The target is glycine cleavage system H protein from Apibacter.

Target sequence: MNIPSELLYSSKHIWIKIEGVTAHIGITDYAQKQLGDIIYVDINCIGGKLKIDEVFGTLEAIKTVSDLFMPINGKVLELNQELENLPTLVNTDPYGKGWIIKIELQDTTIDHLFNAEKYKELVN

Starting nanobody (both chains numbered sequentially, with no antibody scheme): QVQLVESGGGLVRTGGSLRLSCAASGSTSRILATKWYRQAPGLQREWIATIFGTGSVLYASSVEGRFTGSRENEETVYLYLNNLEPEDTAVYYCEVVYEGFLGGYWGQGTQVTVSS

Every structure here, and every gain, loss or tie in binding, is a computational estimate rather than a measurement.

The first design changes R to A at position 30, in CDR1, and the predicted verdict is strongly detrimental. R30 hydrogen bonds to the backbone of the target's last residue, N124, which alanine's side chain cannot do. The variant has no reliable modelled pose, so the arginine may be an anchor. The starting nanobody remains the template, the best design so far.

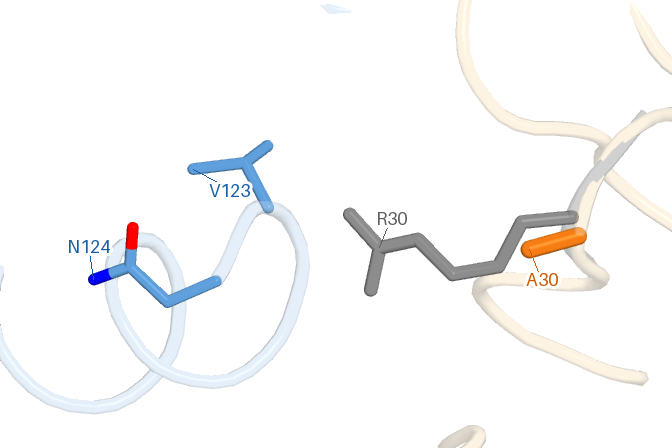
R to A at position 30, overlaid on the earlier pose near target V123 and N124, with the old side chain gray, the new one orange and target residues blue. Throughout, dashed lines are the polar contacts of just the one model drawn; the text counts only contacts that most of the models share.

L to M at position 58, in CDR2, versus the template: much stronger predicted binding. Leucine packs against target F114, while methionine keeps that contact and also reaches K118. Its longer, flexible chain probably suits the greasy stem of that lysine. This becomes the template.

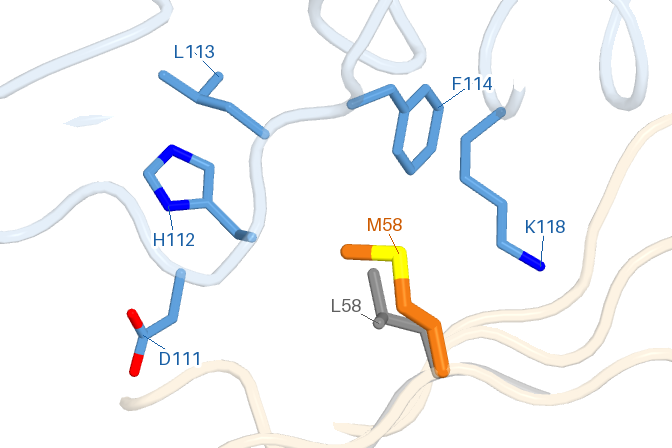
L to M at position 58, with target F114, K118 and nearby residues.

The predicted affinity conferred by K to I at position 35 (CDR1) plus F to T at position 52 (CDR2) roughly equals the template's. I35 loses the hydrogen bond to target S11, and T52 gives up the ring's packing against target F114, K118, E121 and L122. The contacts don't explain why these losses cost so little. Neither mutation is kept.

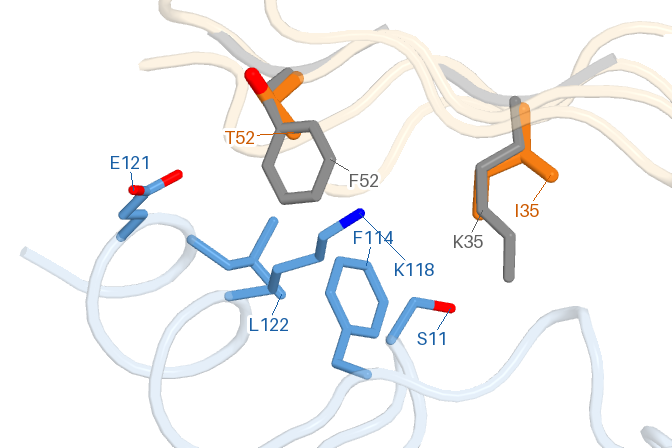
K to I at position 35 and F to T at position 52, with target S11, F114, K118, E121 and L122.

Judged against the template, E to D at position 95, in CDR3, confers diminished predicted binding. Glutamate forms a salt bridge with target K12, despite lying near the like-charged target D53. Aspartate holds no steady contact, presumably because it is one carbon too short to reach the lysine. E95 stays.

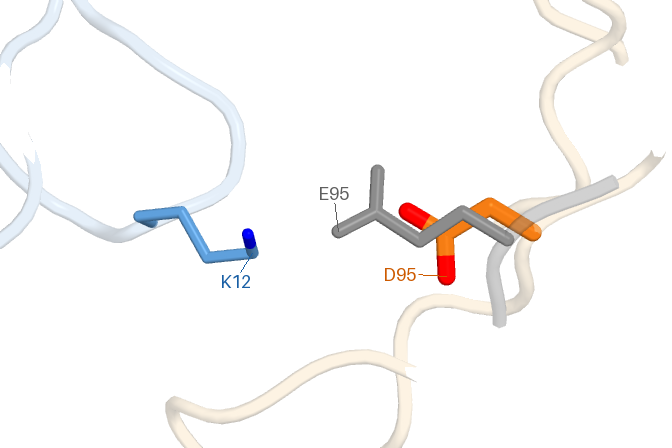
E to D at position 95, with target K12.

What T to V at position 54, in CDR2, produces is weaker predicted binding. Threonine hydrogen bonds to target E121, whereas valine, nearly the same shape but without a hydroxyl, only rests against it. The carboxylate seems to want a polar partner, and T54 stays.

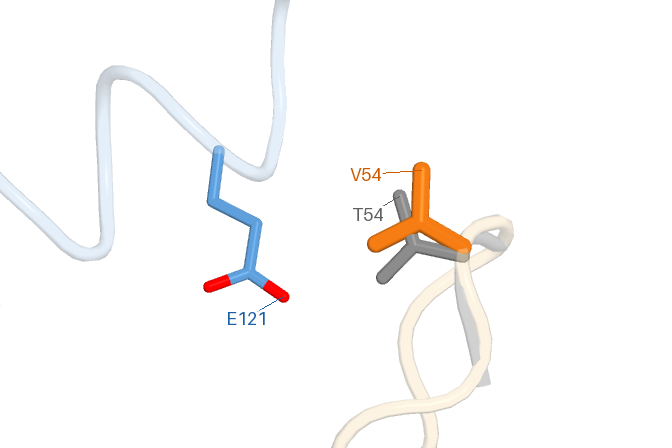
T to V at position 54, with target E121.

Next come L to Y at position 32 (CDR1) and V to I at position 97 (CDR3); the computed verdict is heavily detrimental. In the template, L32 packs against target L122 and V97 grazes target S11. The variant cannot be placed with confidence. Tyrosine may be too bulky for that leucine contact, but the two mutations can't be separated, and both are dropped.

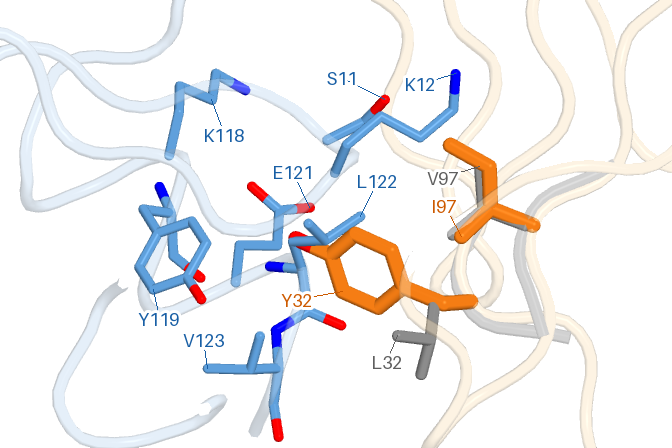
L to Y at position 32 and V to I at position 97, overlaid on the earlier pose near target S11, K12 and L122.

A to K at position 33 (CDR1) with L to M at position 102 (CDR3), versus the template: far weaker in the prediction. A33 just brushes target L122, L102 sits against target H13, A31 and L35, and the variant yields no dependable pose. A long, charged lysine could crowd the interface, or methionine could fit its patch poorly. The template is unchanged.

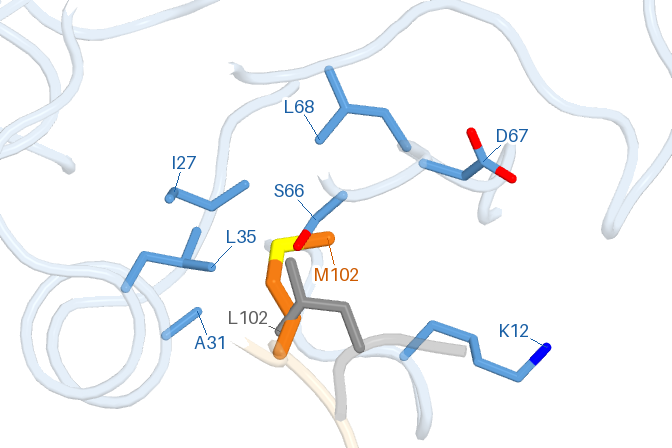
L to M at position 102, with target A31, L35, S66 and nearby residues.

The affinity expected from M to L at position 58 together with V to D at position 97 trails the template's by a wide margin. Going back to leucine loses target K118, undoing the earlier gain. D97 does hydrogen bond to target S11, and binder S61 gains a backbone hydrogen bond with target D111, but binder K35 now lies near the like-charged target K12. The reversion could explain much of the drop, so the aspartate's own effect is unclear. Both are discarded.

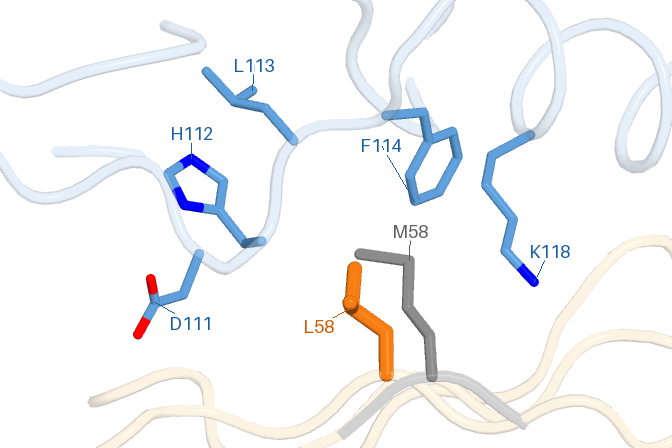
M to L at position 58, with target F114, K118 and nearby residues.

Judged against the template, F to G at position 101 plus G to Y at position 103, both in CDR3, confers greatly diminished predicted binding. Position 101 only skims target H13 either way. Y103 adds packing on target F69, and binder G100 gains a backbone hydrogen bond to target Y30. These contacts don't account for the loss; moving a glycine may alter the loop's preferred shape. The template stands.

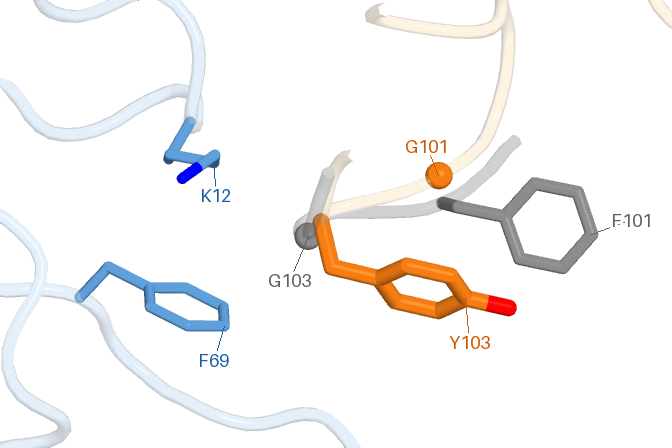
F to G at position 101 and G to Y at position 103, with target K12 and F69.

What S to L at position 29 (CDR1) and F to L at position 52 produce is tighter predicted binding. Position 29 has no stable target contact before or after. L52 keeps the packing on target K118, E121 and L122 while losing F114, and binder T54 now packs against E121 too. A smaller hydrophobe may let CDR2 settle against this helix, though neither mutation is tested alone. Both enter the template.

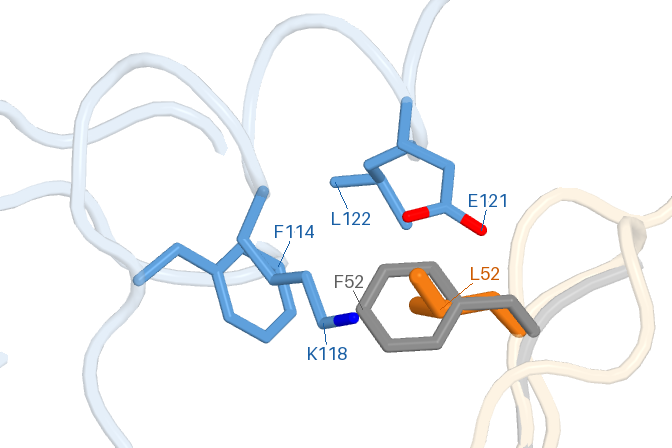
F to L at position 52, with target F114, K118, E121 and L122.

For L to R at position 52, the modelled verdict is severely detrimental. Leucine lies against target K118, E121 and L122, while the arginine variant has no trustworthy pose. Although E121 offers an opposite charge, arginine is probably too long and polar here, and K118 could repel it. L52 stays.

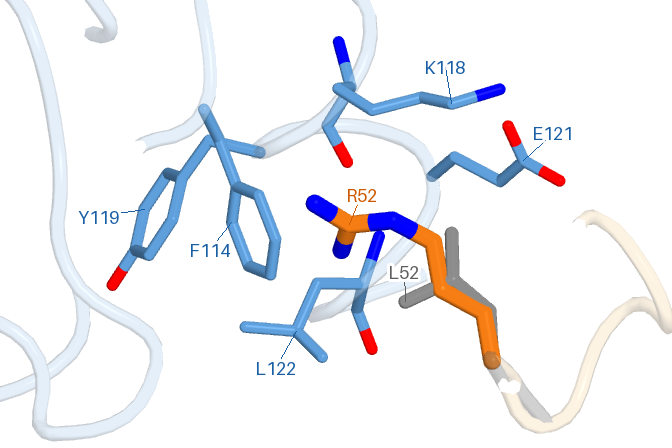
L to R at position 52, overlaid on the earlier pose near target F114, K118, E121 and L122.

T to S at position 50 (CDR2) with G to Y at position 100 (CDR3), versus the template: weaker predicted binding. Serine lacks threonine's methyl group and loses the packing on target F114. Y100 leans on target Q34, where glycine hardly touched Y30 and Q34. Either the lost methyl or a stiffer loop could be responsible, and neither mutation is kept.

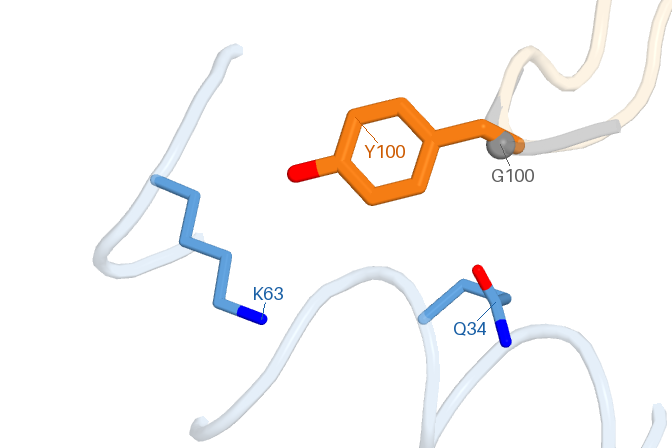
G to Y at position 100, with target Q34 and K63.

The computed affinity conferred by T to R at position 50 and T to S at position 54 falls far short of the template's. The threonines contact target F114 and E121, respectively, and the variant has no convincing pose. Serine retains a hydroxyl, so the large, charged arginine is the likelier culprit, though that is untested. Both threonines stay.

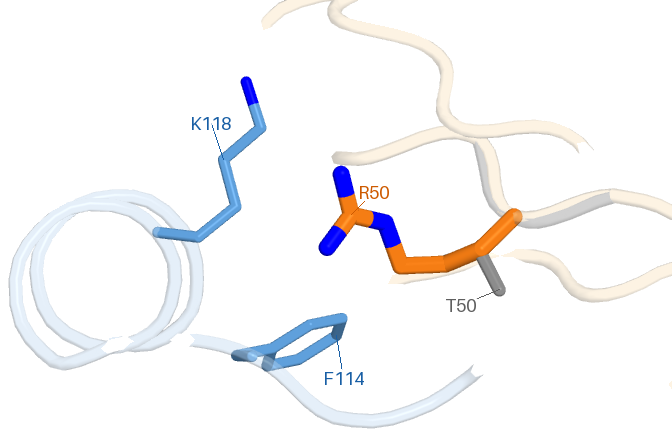
T to R at position 50, overlaid on the earlier pose near target F114 and K118.

Judged against the template, A to S at position 33 confers diminished predicted binding. Alanine grazes target L122, and serine grazes both L122 and S11 without forming a hydrogen bond to either. An unpaired hydroxyl may cost more to shield from water than it returns. A33 stays.

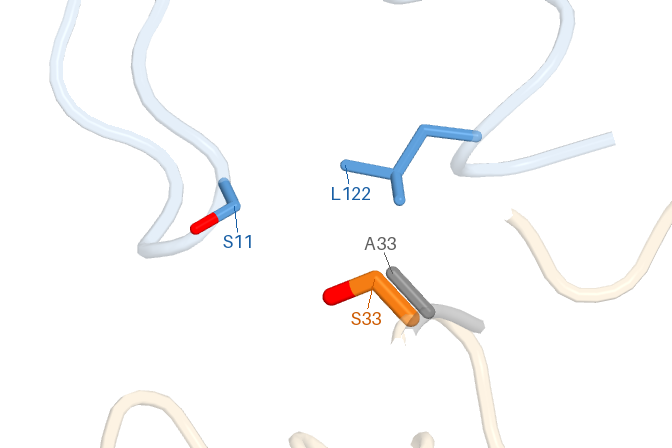
A to S at position 33, with target S11 and L122.

What V to L at position 97 and L to F at position 102 produce is tighter modelled binding. L97 packs against target S11 and K12, where valine scarcely reached S11. F102 covers the same target residues as leucine did: H13, A31, L35 and S66. Both larger hydrophobes plausibly fill space better, but their shares of the gain are unknown. This is the new template.

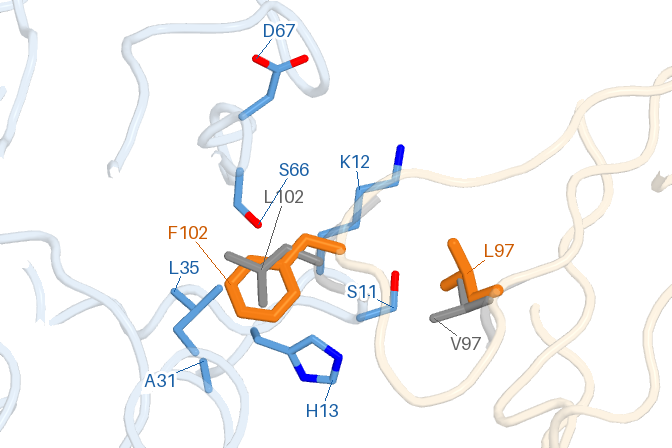
V to L at position 97 and L to F at position 102, with target S11, K12, H13, A31, L35 and S66.

For G to F at position 103, the predicted verdict is essentially inconsequential. The ring packs against target F69, which glycine only brushed, while binder F102 trades target S66 for Q34. The new packing may be offset by that shift, and the mutation is not kept.

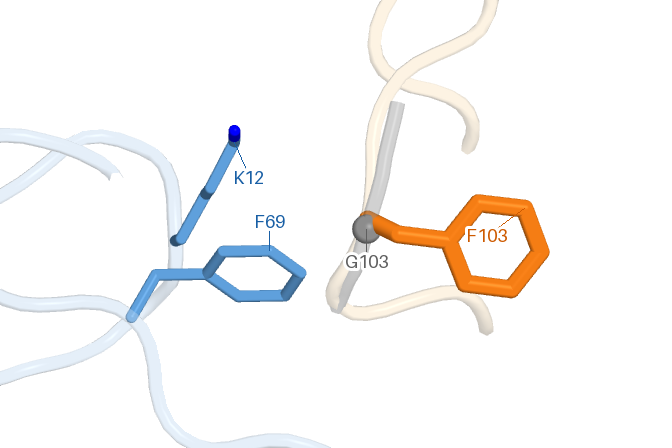
G to F at position 103, with target K12 and F69.

The best design overall carries S to L at position 29, F to L at 52, L to M at 58, V to L at 97 and L to F at 102. It has a confidently modelled interface and is predicted to bind far better than the start.

Final sequence: QVQLVESGGGLVRTGGSLRLSCAASGSTLRILATKWYRQAPGLQREWIATILGTGSVMYASSVEGRFTGSRENEETVYLYLNNLEPEDTAVYYCEVLYEGFFGGYWGQGTQVTVSS

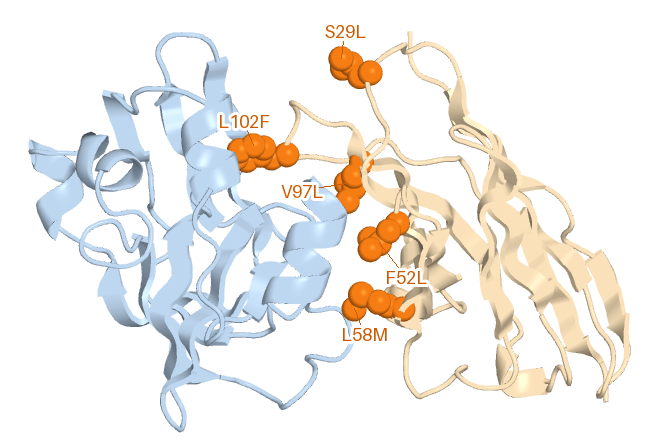
The final complex, with the target pale blue, the binder pale orange and side chains that differ from the start as orange spheres.

For this target, the predictions favor well-fitted hydrophobes in two areas. Around target F114, K118 and L122, that means methionine at binder position 58, the clearest single gain, with leucines retained at 32 and 52. In CDR3, they favor leucine at 97 against target S11 and K12, paired with phenylalanine at 102 against target H13, A31, L35 and S66.

They also favor polar groups with the right reach: binder R30 for the target's C-terminal backbone, the T54 hydroxyl for target E121, and the full length of E95 for target K12. Avoid trimming those partners, putting arginine at 52 or replacing the small, nonpolar A33 with serine. More tentatively, since the evidence comes from paired mutations, keep T50 and the CDR3 glycines. Adding a ring at 100 or 103 creates contacts, but brings no predicted gain in any design tried.